# Designing a nanobody against an ABM domain protein

A glutamate on one of the target's helices meets three side chains of the starting nanobody at once: a lysine, an arginine and an asparagine. The target is an ABM domain-containing protein from the fungal family Botryosphaeriaceae.

Target sequence: MSGVTVIAVITPKAEHKAVALEGFSRLAAEVEKNEPDCTVFRIHETEEGEFVIFQQYKTKAAWEAHQNSEYSKKARASSEAAGGLAKEPSVKVFSSTGTAGFGPR

Starting nanobody: QVQLVESGGGLVQPGGSLRLSCVASGFTSSYDWMNWFRQAPGKEREFVAGVYYSDGTTYYADSVKGRFTVSRDDAKNTVYLQMNSLKPEDTGVYYCKRRDKYTGKSLWGQGTQVTVSS

Co-folded model of the target and the binder:
Amino acid sequence: MSGVTVIAVITPKAEHKAVALEGFSRLAAEVEKNEPDCTVFRIHETEEGEFVIFQQYKTKAAWEAHQNSEYSKKARASSEAAGGLAKEPSVKVFSSTGTAGFGPR
Amino acid sequence: QVQLVESGGGLVQPGGSLRLSCVASGFTSSYDWMNWFRQAPGKEREFVAGVYYSDGTTYYADSVKGRFTVSRDDAKNTVYLQMNSLKPEDTGVYYCKRRDKYTGKSLWGQGTQVTVSS
């Protein structure tokens, strides 16, 4: 199984939350346009106000190419320039266990 | 194992110039490019300037635009901060910082002191 799932947790400062969501939306548009091997890229929010970016890629190499894209690097640099994060980002990369669990009904 | 070492700080009169360097040593392949922060006594660290990968695009805090220039030398794994027209309010400890692009973790340097005083 060569596909990977990625969860990135980004916690902006409260005053920067709306701007951060706009930035995530622009990033998602770039990914949809330029990265056919990224099969899911969706922004969620916890009840505590953390953004969770759920991603799926056909291969680990596709995810690494995403992380090395200029627009991804710019998005990360822009978040630091704004002084806008309340917590250090967290990124987890993981794979399916194979047959355990089920998909959408 | 990976270290960031700042240098080039010092005492300078208002209107003067300094050039800071940040050298990355050790193992660095997973880190994004570097940003400069500063911290005045009794204040939080604040973003100063940064550069992102490959095309040299830079970001600056409003308080330093037009006076500070960030540049890089990829062969030396070094980022520079050229500081011109220095003001007393630029006084502080200047830090460079990188973020691991795969884990999100930050790596900070030890800082270099900049003092702008008559």

That glutamate is the target's Glu80. Residues are numbered sequentially along each chain, without antibody numbering. Every structure and binding effect here is computed, not measured. Each candidate mutates the current lead, the best binder so far, and is compared with it.

## Candidate 1

The binder's Trp33, in CDR1, has no steady target contact, while Lys101, in CDR3, hydrogen-bonds to the target's Asn68 and, through the backbone, Gln67. How do tryptophan 33 to phenylalanine and lysine 101 to arginine alter recognition?

Predicted recognition improves, and both mutations carry forward. Phe33 rests against target Arg76, Ala77 and Glu80. Arg101 keeps both bonds and adds packing with Gln67 and Asn68, despite the target's positive Lys73 and Arg76 nearby. Closer fit may explain the gain, but neither mutation can take sole credit.

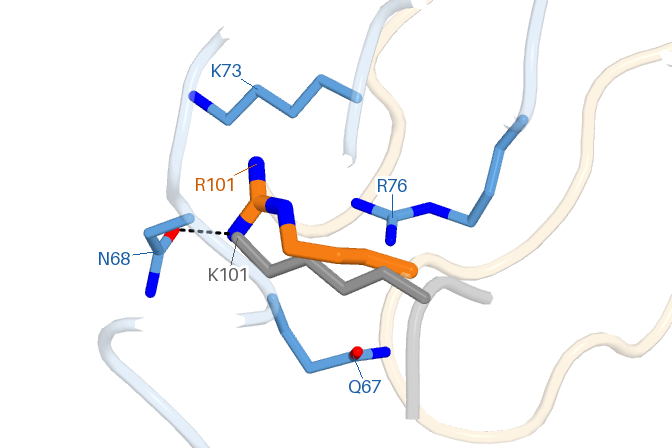
Lysine 101 to arginine near target Gln67, Asn68, Lys73 and Arg76, with the old side chain gray, the new one orange and target residues blue. In every panel, a dashed line is a polar contact in that particular model; some don't hold up in repeat predictions, and the text doesn't count them.

## Candidate 2

Lys97, in the binder's CDR3, lies against the target's Glu80 and forms a salt bridge with it. How does lysine 97 to arginine rate?

Very harmful, the prediction suggests, so the lysine stays. The model cannot place this binder reliably. Since the charge is preserved, arginine's broader tip is the likelier problem.

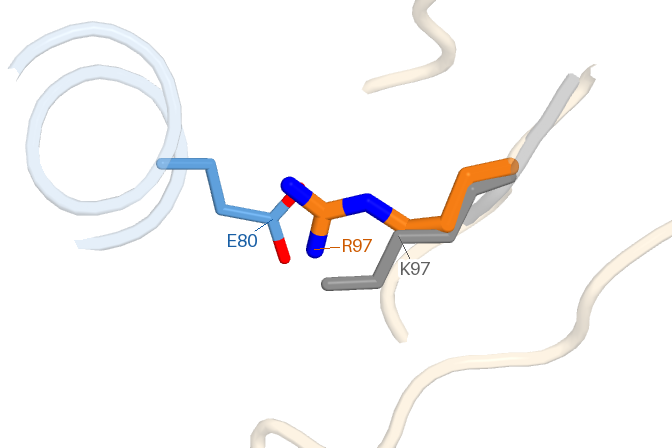
Lysine 97 to arginine, overlaid on the lead's pose beside target Glu80.

## Candidate 3

The binder's Ser106, in CDR3, makes backbone and side-chain hydrogen bonds to the target's loop residue Glu88. If we introduce serine 106 to arginine, should we expect improvement?

No, expect a steep decline, and the lead stands. No convincing complex emerges. Arginine could pair with glutamate in principle, but it may be too long for such a close approach.

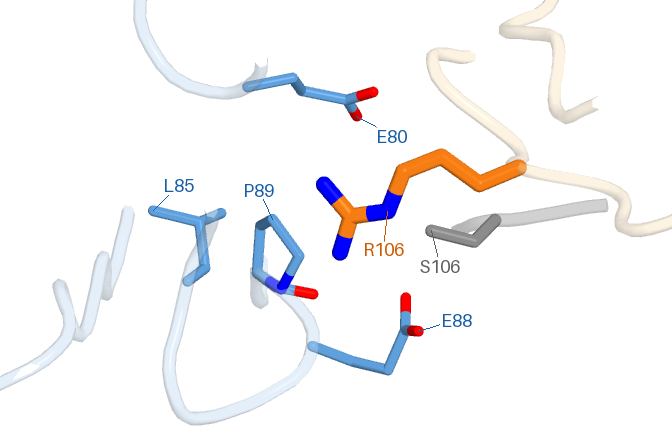
Serine 106 to arginine, overlaid on the lead's pose near target Glu80, Leu85, Glu88 and Pro89.

## Candidate 4

Tyr102, in the binder's CDR3, leans on the target's helical Trp63, Glu64 and Gln67 and hydrogen-bonds to Asn68. Would tyrosine 102 to isoleucine help or hurt?

It is predicted to hurt badly and is dropped. The binding arrangement becomes uncertain. Isoleucine is hydrophobic, but it lacks the flat ring and hydroxyl that seem to suit this patch.

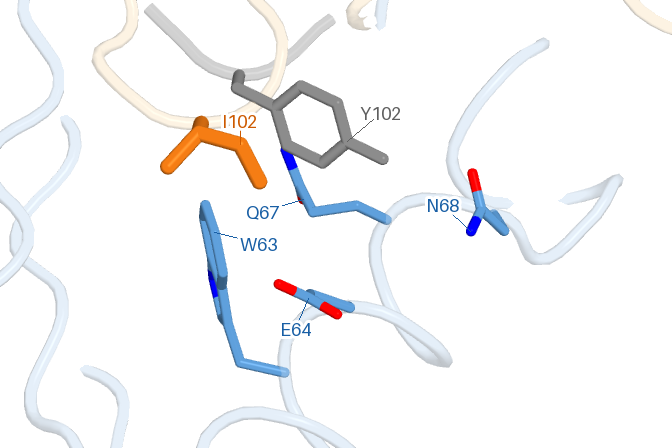
Tyrosine 102 to isoleucine beside target Trp63, Glu64, Gln67 and Asn68.

## Candidate 5

The binder's Tyr102 still covers that helical patch and bonds to the target's Asn68. After tyrosine 102 to asparagine, does the binder hold on more or less avidly?

Less avidly, in the model, so tyrosine remains. Asn102 only grazes target Trp63, Gln67, Val91 and Val93. Both replacements point to a need for the ring, though the contacts do not explain why asparagine costs less than isoleucine.

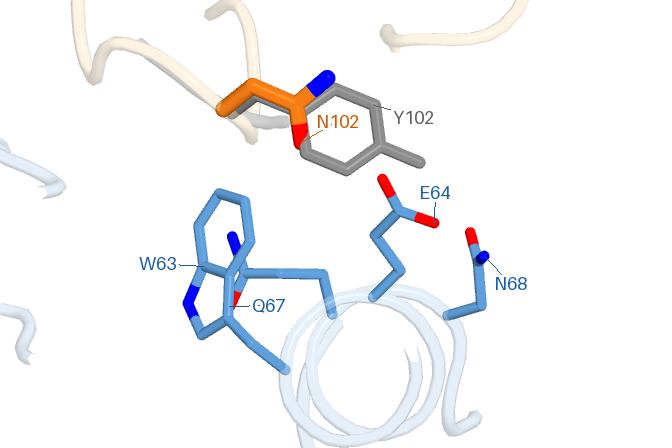
Tyrosine 102 to asparagine beside target Trp63, Glu64, Gln67 and Asn68.

## Candidate 6

In CDR3, the binder's Arg99 forms a salt bridge with target Glu80, hydrogen-bonds to Ser79 and the Arg76 backbone, and touches Pro89. Binder Lys105 merely brushes target Glu88. How do arginine 99 to glutamate and lysine 105 to arginine alter recognition?

Predicted recognition worsens sharply, and neither is kept. The model finds no dependable placement. A negative charge facing Glu80 is the natural suspect, although the paired mutations leave the blame unsettled.

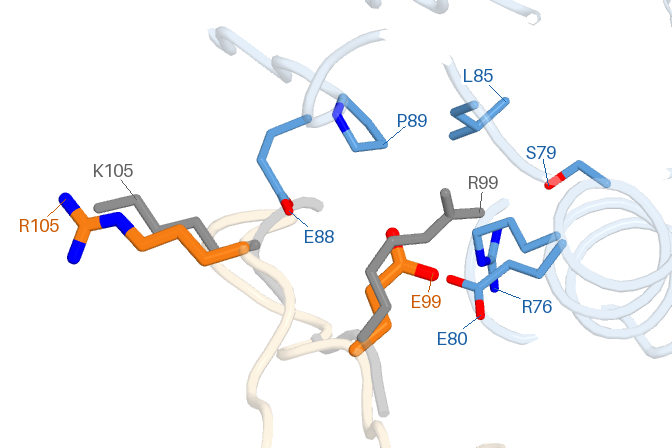
Arginine 99 to glutamate and lysine 105 to arginine, overlaid on the lead's pose near target Arg76, Glu80, Glu88 and Pro89.

## Candidate 7

The binder's Tyr52, in CDR2, hydrogen-bonds to target Glu70 and lies along Lys73 and Lys74. How does tyrosine 52 to asparagine rate?

Most likely neutral, by the prediction, and the lead is unchanged. Asn52 touches target Ala77 instead, and binder Tyr59 gains contact with target Ser78. The salt bridge from binder Asp32 to target Lys73 disappears, as does Arg99's bond to the target backbone. The new packing may offset these losses.

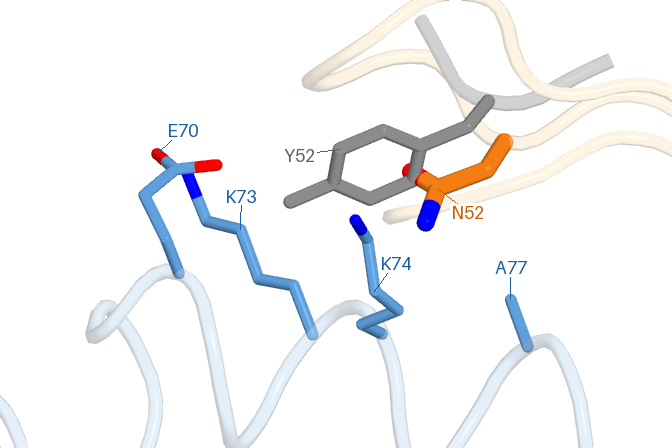
Tyrosine 52 to asparagine near target Glu70, Lys73, Lys74 and Ala77.

## Candidate 8

The binder's Arg99 pairs with target Glu80 and also contacts Arg76, Ser79 and Pro89. If we introduce arginine 99 to aspartate, should we expect improvement?

No, expect a large decline, so arginine stays. No trustworthy complex is predicted. This single mutation isolates position 99, where a short acid probably both loses the arginine's contacts and repels Glu80.

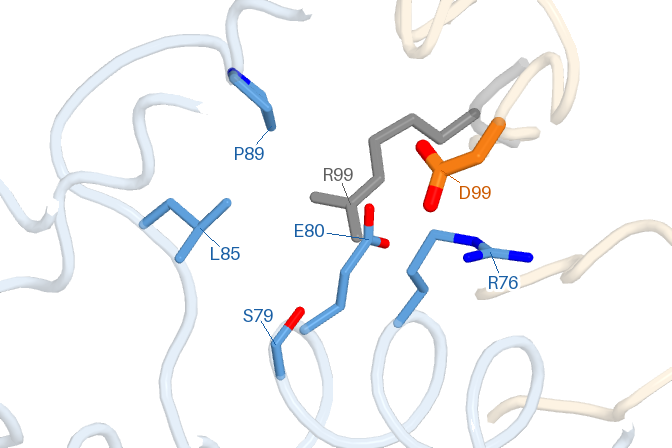
Arginine 99 to aspartate, overlaid on the lead's pose near target Arg76, Ser79, Glu80 and Pro89.

## Candidate 9

The binder's Ser106 holds the target's Glu88 through two kinds of hydrogen bond. Would serine 106 to methionine help or hurt?

It is predicted to hurt severely and is set aside. The binder's position becomes unreliable. With charged and uncharged long side chains both faring poorly, this spot appears to need serine's small size, its hydroxyl, or both.

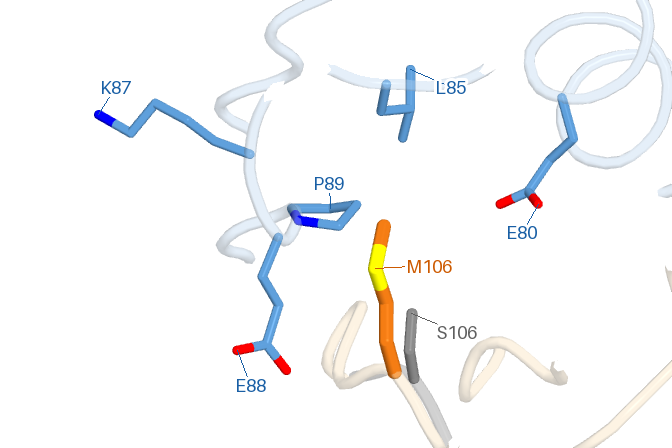
Serine 106 to methionine near target Glu80, Leu85, Lys87, Glu88 and Pro89.

## Candidate 10

The binder's Phe33 sits against target Arg76, Ala77 and Glu80, and its Ser54, in CDR2, hydrogen-bonds to target Glu70. After phenylalanine 33 to valine and serine 54 to phenylalanine, is binding more or less avid?

Far less avid, the model suggests, and both are discarded. No credible arrangement is found. Valine may leave a gap against the helix, or phenylalanine may crowd Glu70, and this candidate cannot separate the two.

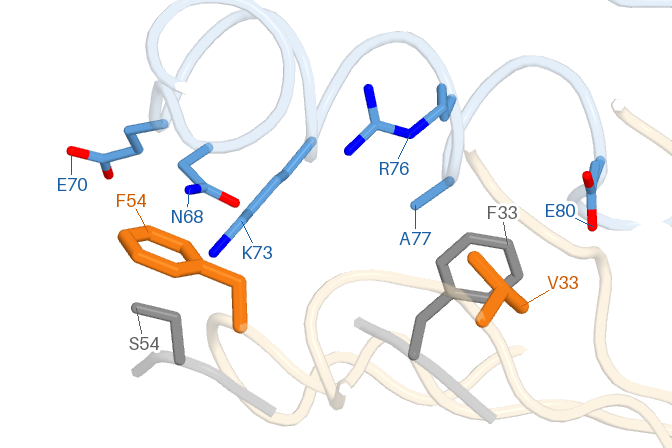
Phenylalanine 33 to valine and serine 54 to phenylalanine near target Glu70, Arg76, Ala77 and Glu80.

## Candidate 11

The binder's Arg101 both packs against and hydrogen-bonds to target Gln67 and Asn68, close to Lys73 and Arg76. How does arginine 101 to serine alter recognition?

Predicted recognition becomes much worse, so arginine is retained. The model cannot settle on a complex. Serine removes a possible charge repulsion, but the long side chain's contacts apparently matter more.

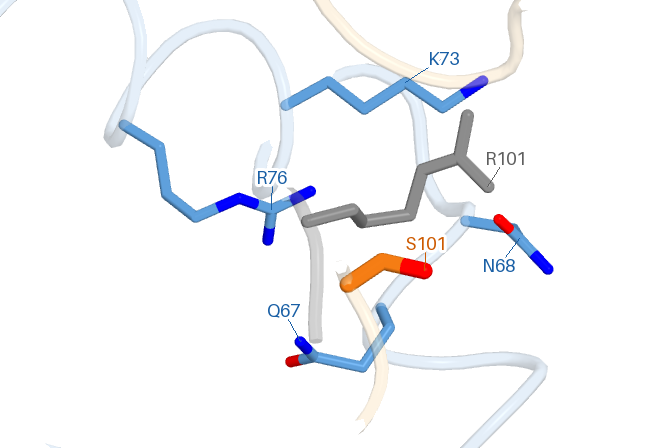
Arginine 101 to serine near target Gln67, Asn68, Lys73 and Arg76.

## Candidate 12

In the current lead, CDR2's Asp55 forms a salt bridge with the target's Lys74. How does aspartate 55 to glycine rate?

Harmful, most likely, according to the model, and aspartate stays. Gly55 has no lasting target contact, and binder Asp32 loses its salt bridge to target Lys73. Weaker charge pairing with these neighbouring lysines plausibly explains the decline.

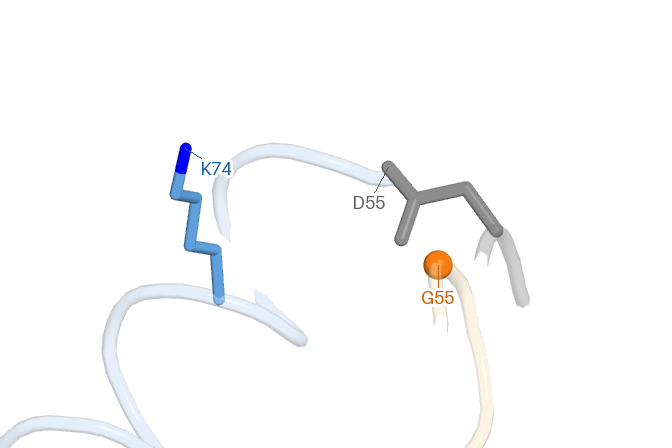
Aspartate 55 to glycine beside target Lys74.

## Candidate 13

The binder's Gly104, in CDR3, only skims target Glu88, Pro89 and Val91. If we introduce glycine 104 to methionine, should we expect improvement?

Yes, improvement is expected, and this becomes the current lead. Met104 settles against target Pro89 and the strand residue Val91. Its flexible, nonpolar side chain probably covers surface that glycine leaves bare, outweighing the loss of binder Arg99's bond to the target's Arg76 backbone.

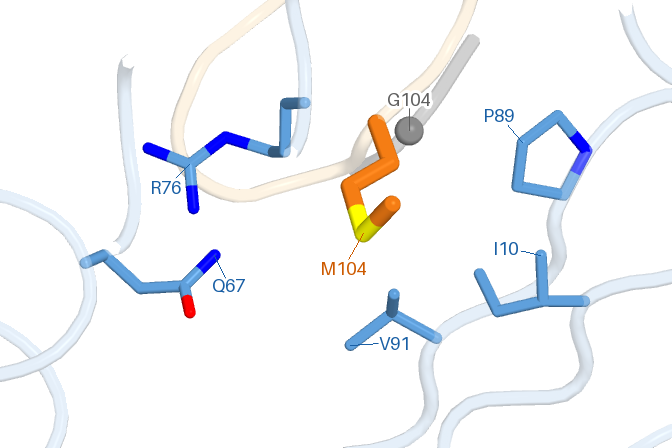
Glycine 104 to methionine near target Ile10, Gln67, Arg76, Pro89 and Val91.

## Candidate 14

With Met104 in place, the binder's Arg101 keeps its contacts with target Gln67 and Asn68 and also rests against Lys73. Would arginine 101 to serine help or hurt now?

It is again predicted to hurt greatly and is not adopted. Ser101 retains only the backbone bond to Gln67. Binder Asp32 loses target Lys73, and binder Phe33 loses target Arg76, suggesting that the long side chain also helps seat CDR1.

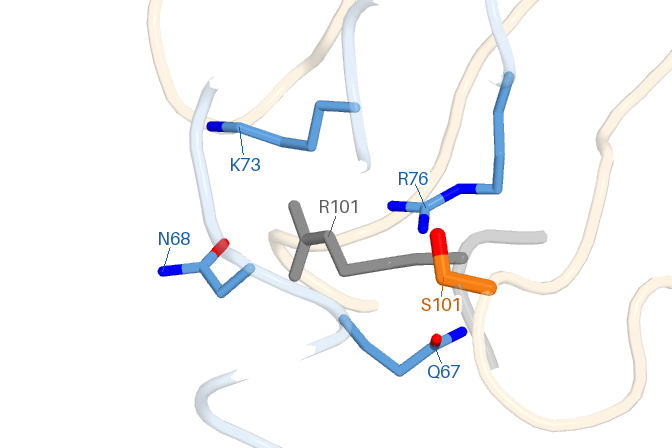
Arginine 101 to serine beside target Gln67, Asn68, Lys73 and Arg76.

## Candidate 15

The binder's Lys105 makes only glancing contact with target Glu88. After lysine 105 to serine, is binding more or less avid?

Apparently neither, as predicted binding looks unchanged, and the lead keeps its lysine. Ser105 touches Glu88 just as lightly, so the positive charge seems to contribute little.

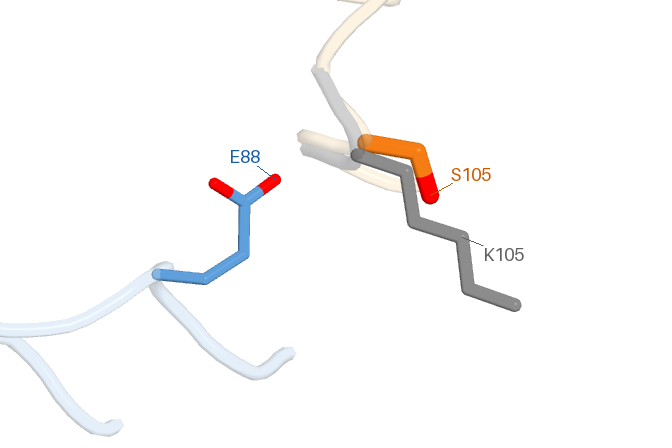
Lysine 105 to serine beside target Glu88.

## Candidate 16

The binder's Ser54 hydrogen-bonds to the target's helical Glu70. How does serine 54 to glycine alter recognition?

Predicted recognition improves, and the mutation is kept. Gly54 hardly meets Glu70, but binder Thr57 now packs against and hydrogen-bonds to target Lys74, and binder Tyr52 reaches target Ala77. Glycine may let CDR2 settle more closely, even though binder Asp32 gives up salt bridges to target Lys73 and Arg76.

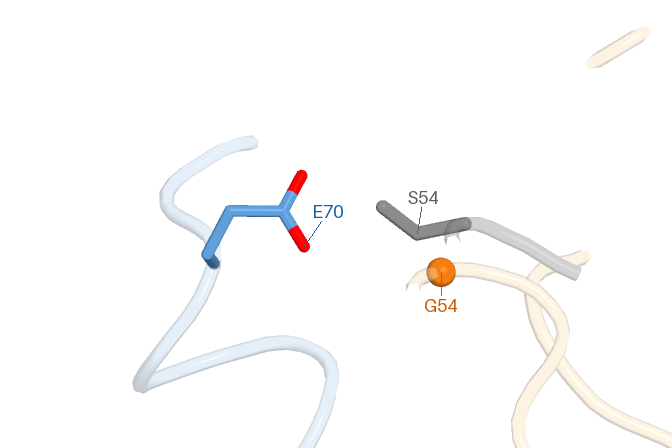
Serine 54 to glycine beside target Glu70.

## What does this target want from a binder?

The best design is candidate 16, carrying Phe33, Gly54, Arg101 and Met104. Its modelled interface is confident, and it is predicted to bind far better than the starting nanobody.

Final nanobody: QVQLVESGGGLVQPGGSLRLSCVASGFTSSYDFMNWFRQAPGKEREFVAGVYYGDGTTYYADSVKGRFTVSRDDAKNTVYLQMNSLKPEDTGVYYCKRRDRYTMKSLWGQGTQVTVSS

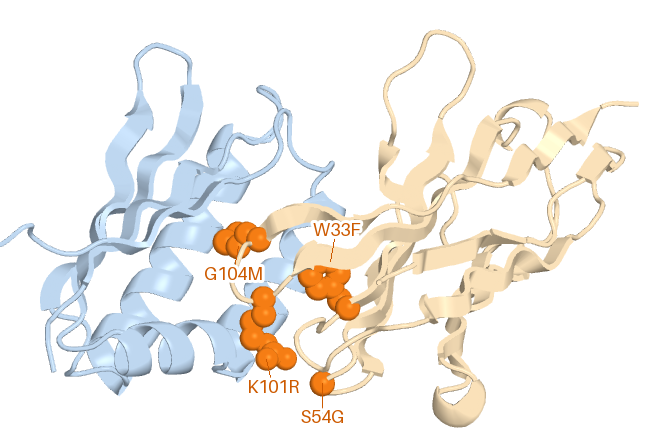
The final complex, with the target pale blue, the binder pale orange and side chains that differ from the start as orange spheres.

The predictions favor positive charge facing the target's Glu80, specifically binder Lys97 and Arg99, with Asn35 adding a hydrogen bond. Elsewhere in CDR3, they favor a long arginine at 101 against target Gln67 and Asn68, an aromatic tyrosine at 102 against Trp63, a nonpolar methionine at 104 over Pro89 and Val91, and a small serine at 106 bonded to Glu88.

Along the target helix that carries Lys74 and Ala77, they favor binder Asp55 for charge pairing and a flexible glycine at 54. Binder Phe33 packs there too, though its benefit is never tested alone. Binder positions 52 and 105 each tolerate a smaller polar residue.

The predictions argue against an acid at binder position 99, arginine at 97, long side chains at 106, and trimming 55, 101 or 102. Matching charge alone does not appear sufficient, because the side chain must also fit.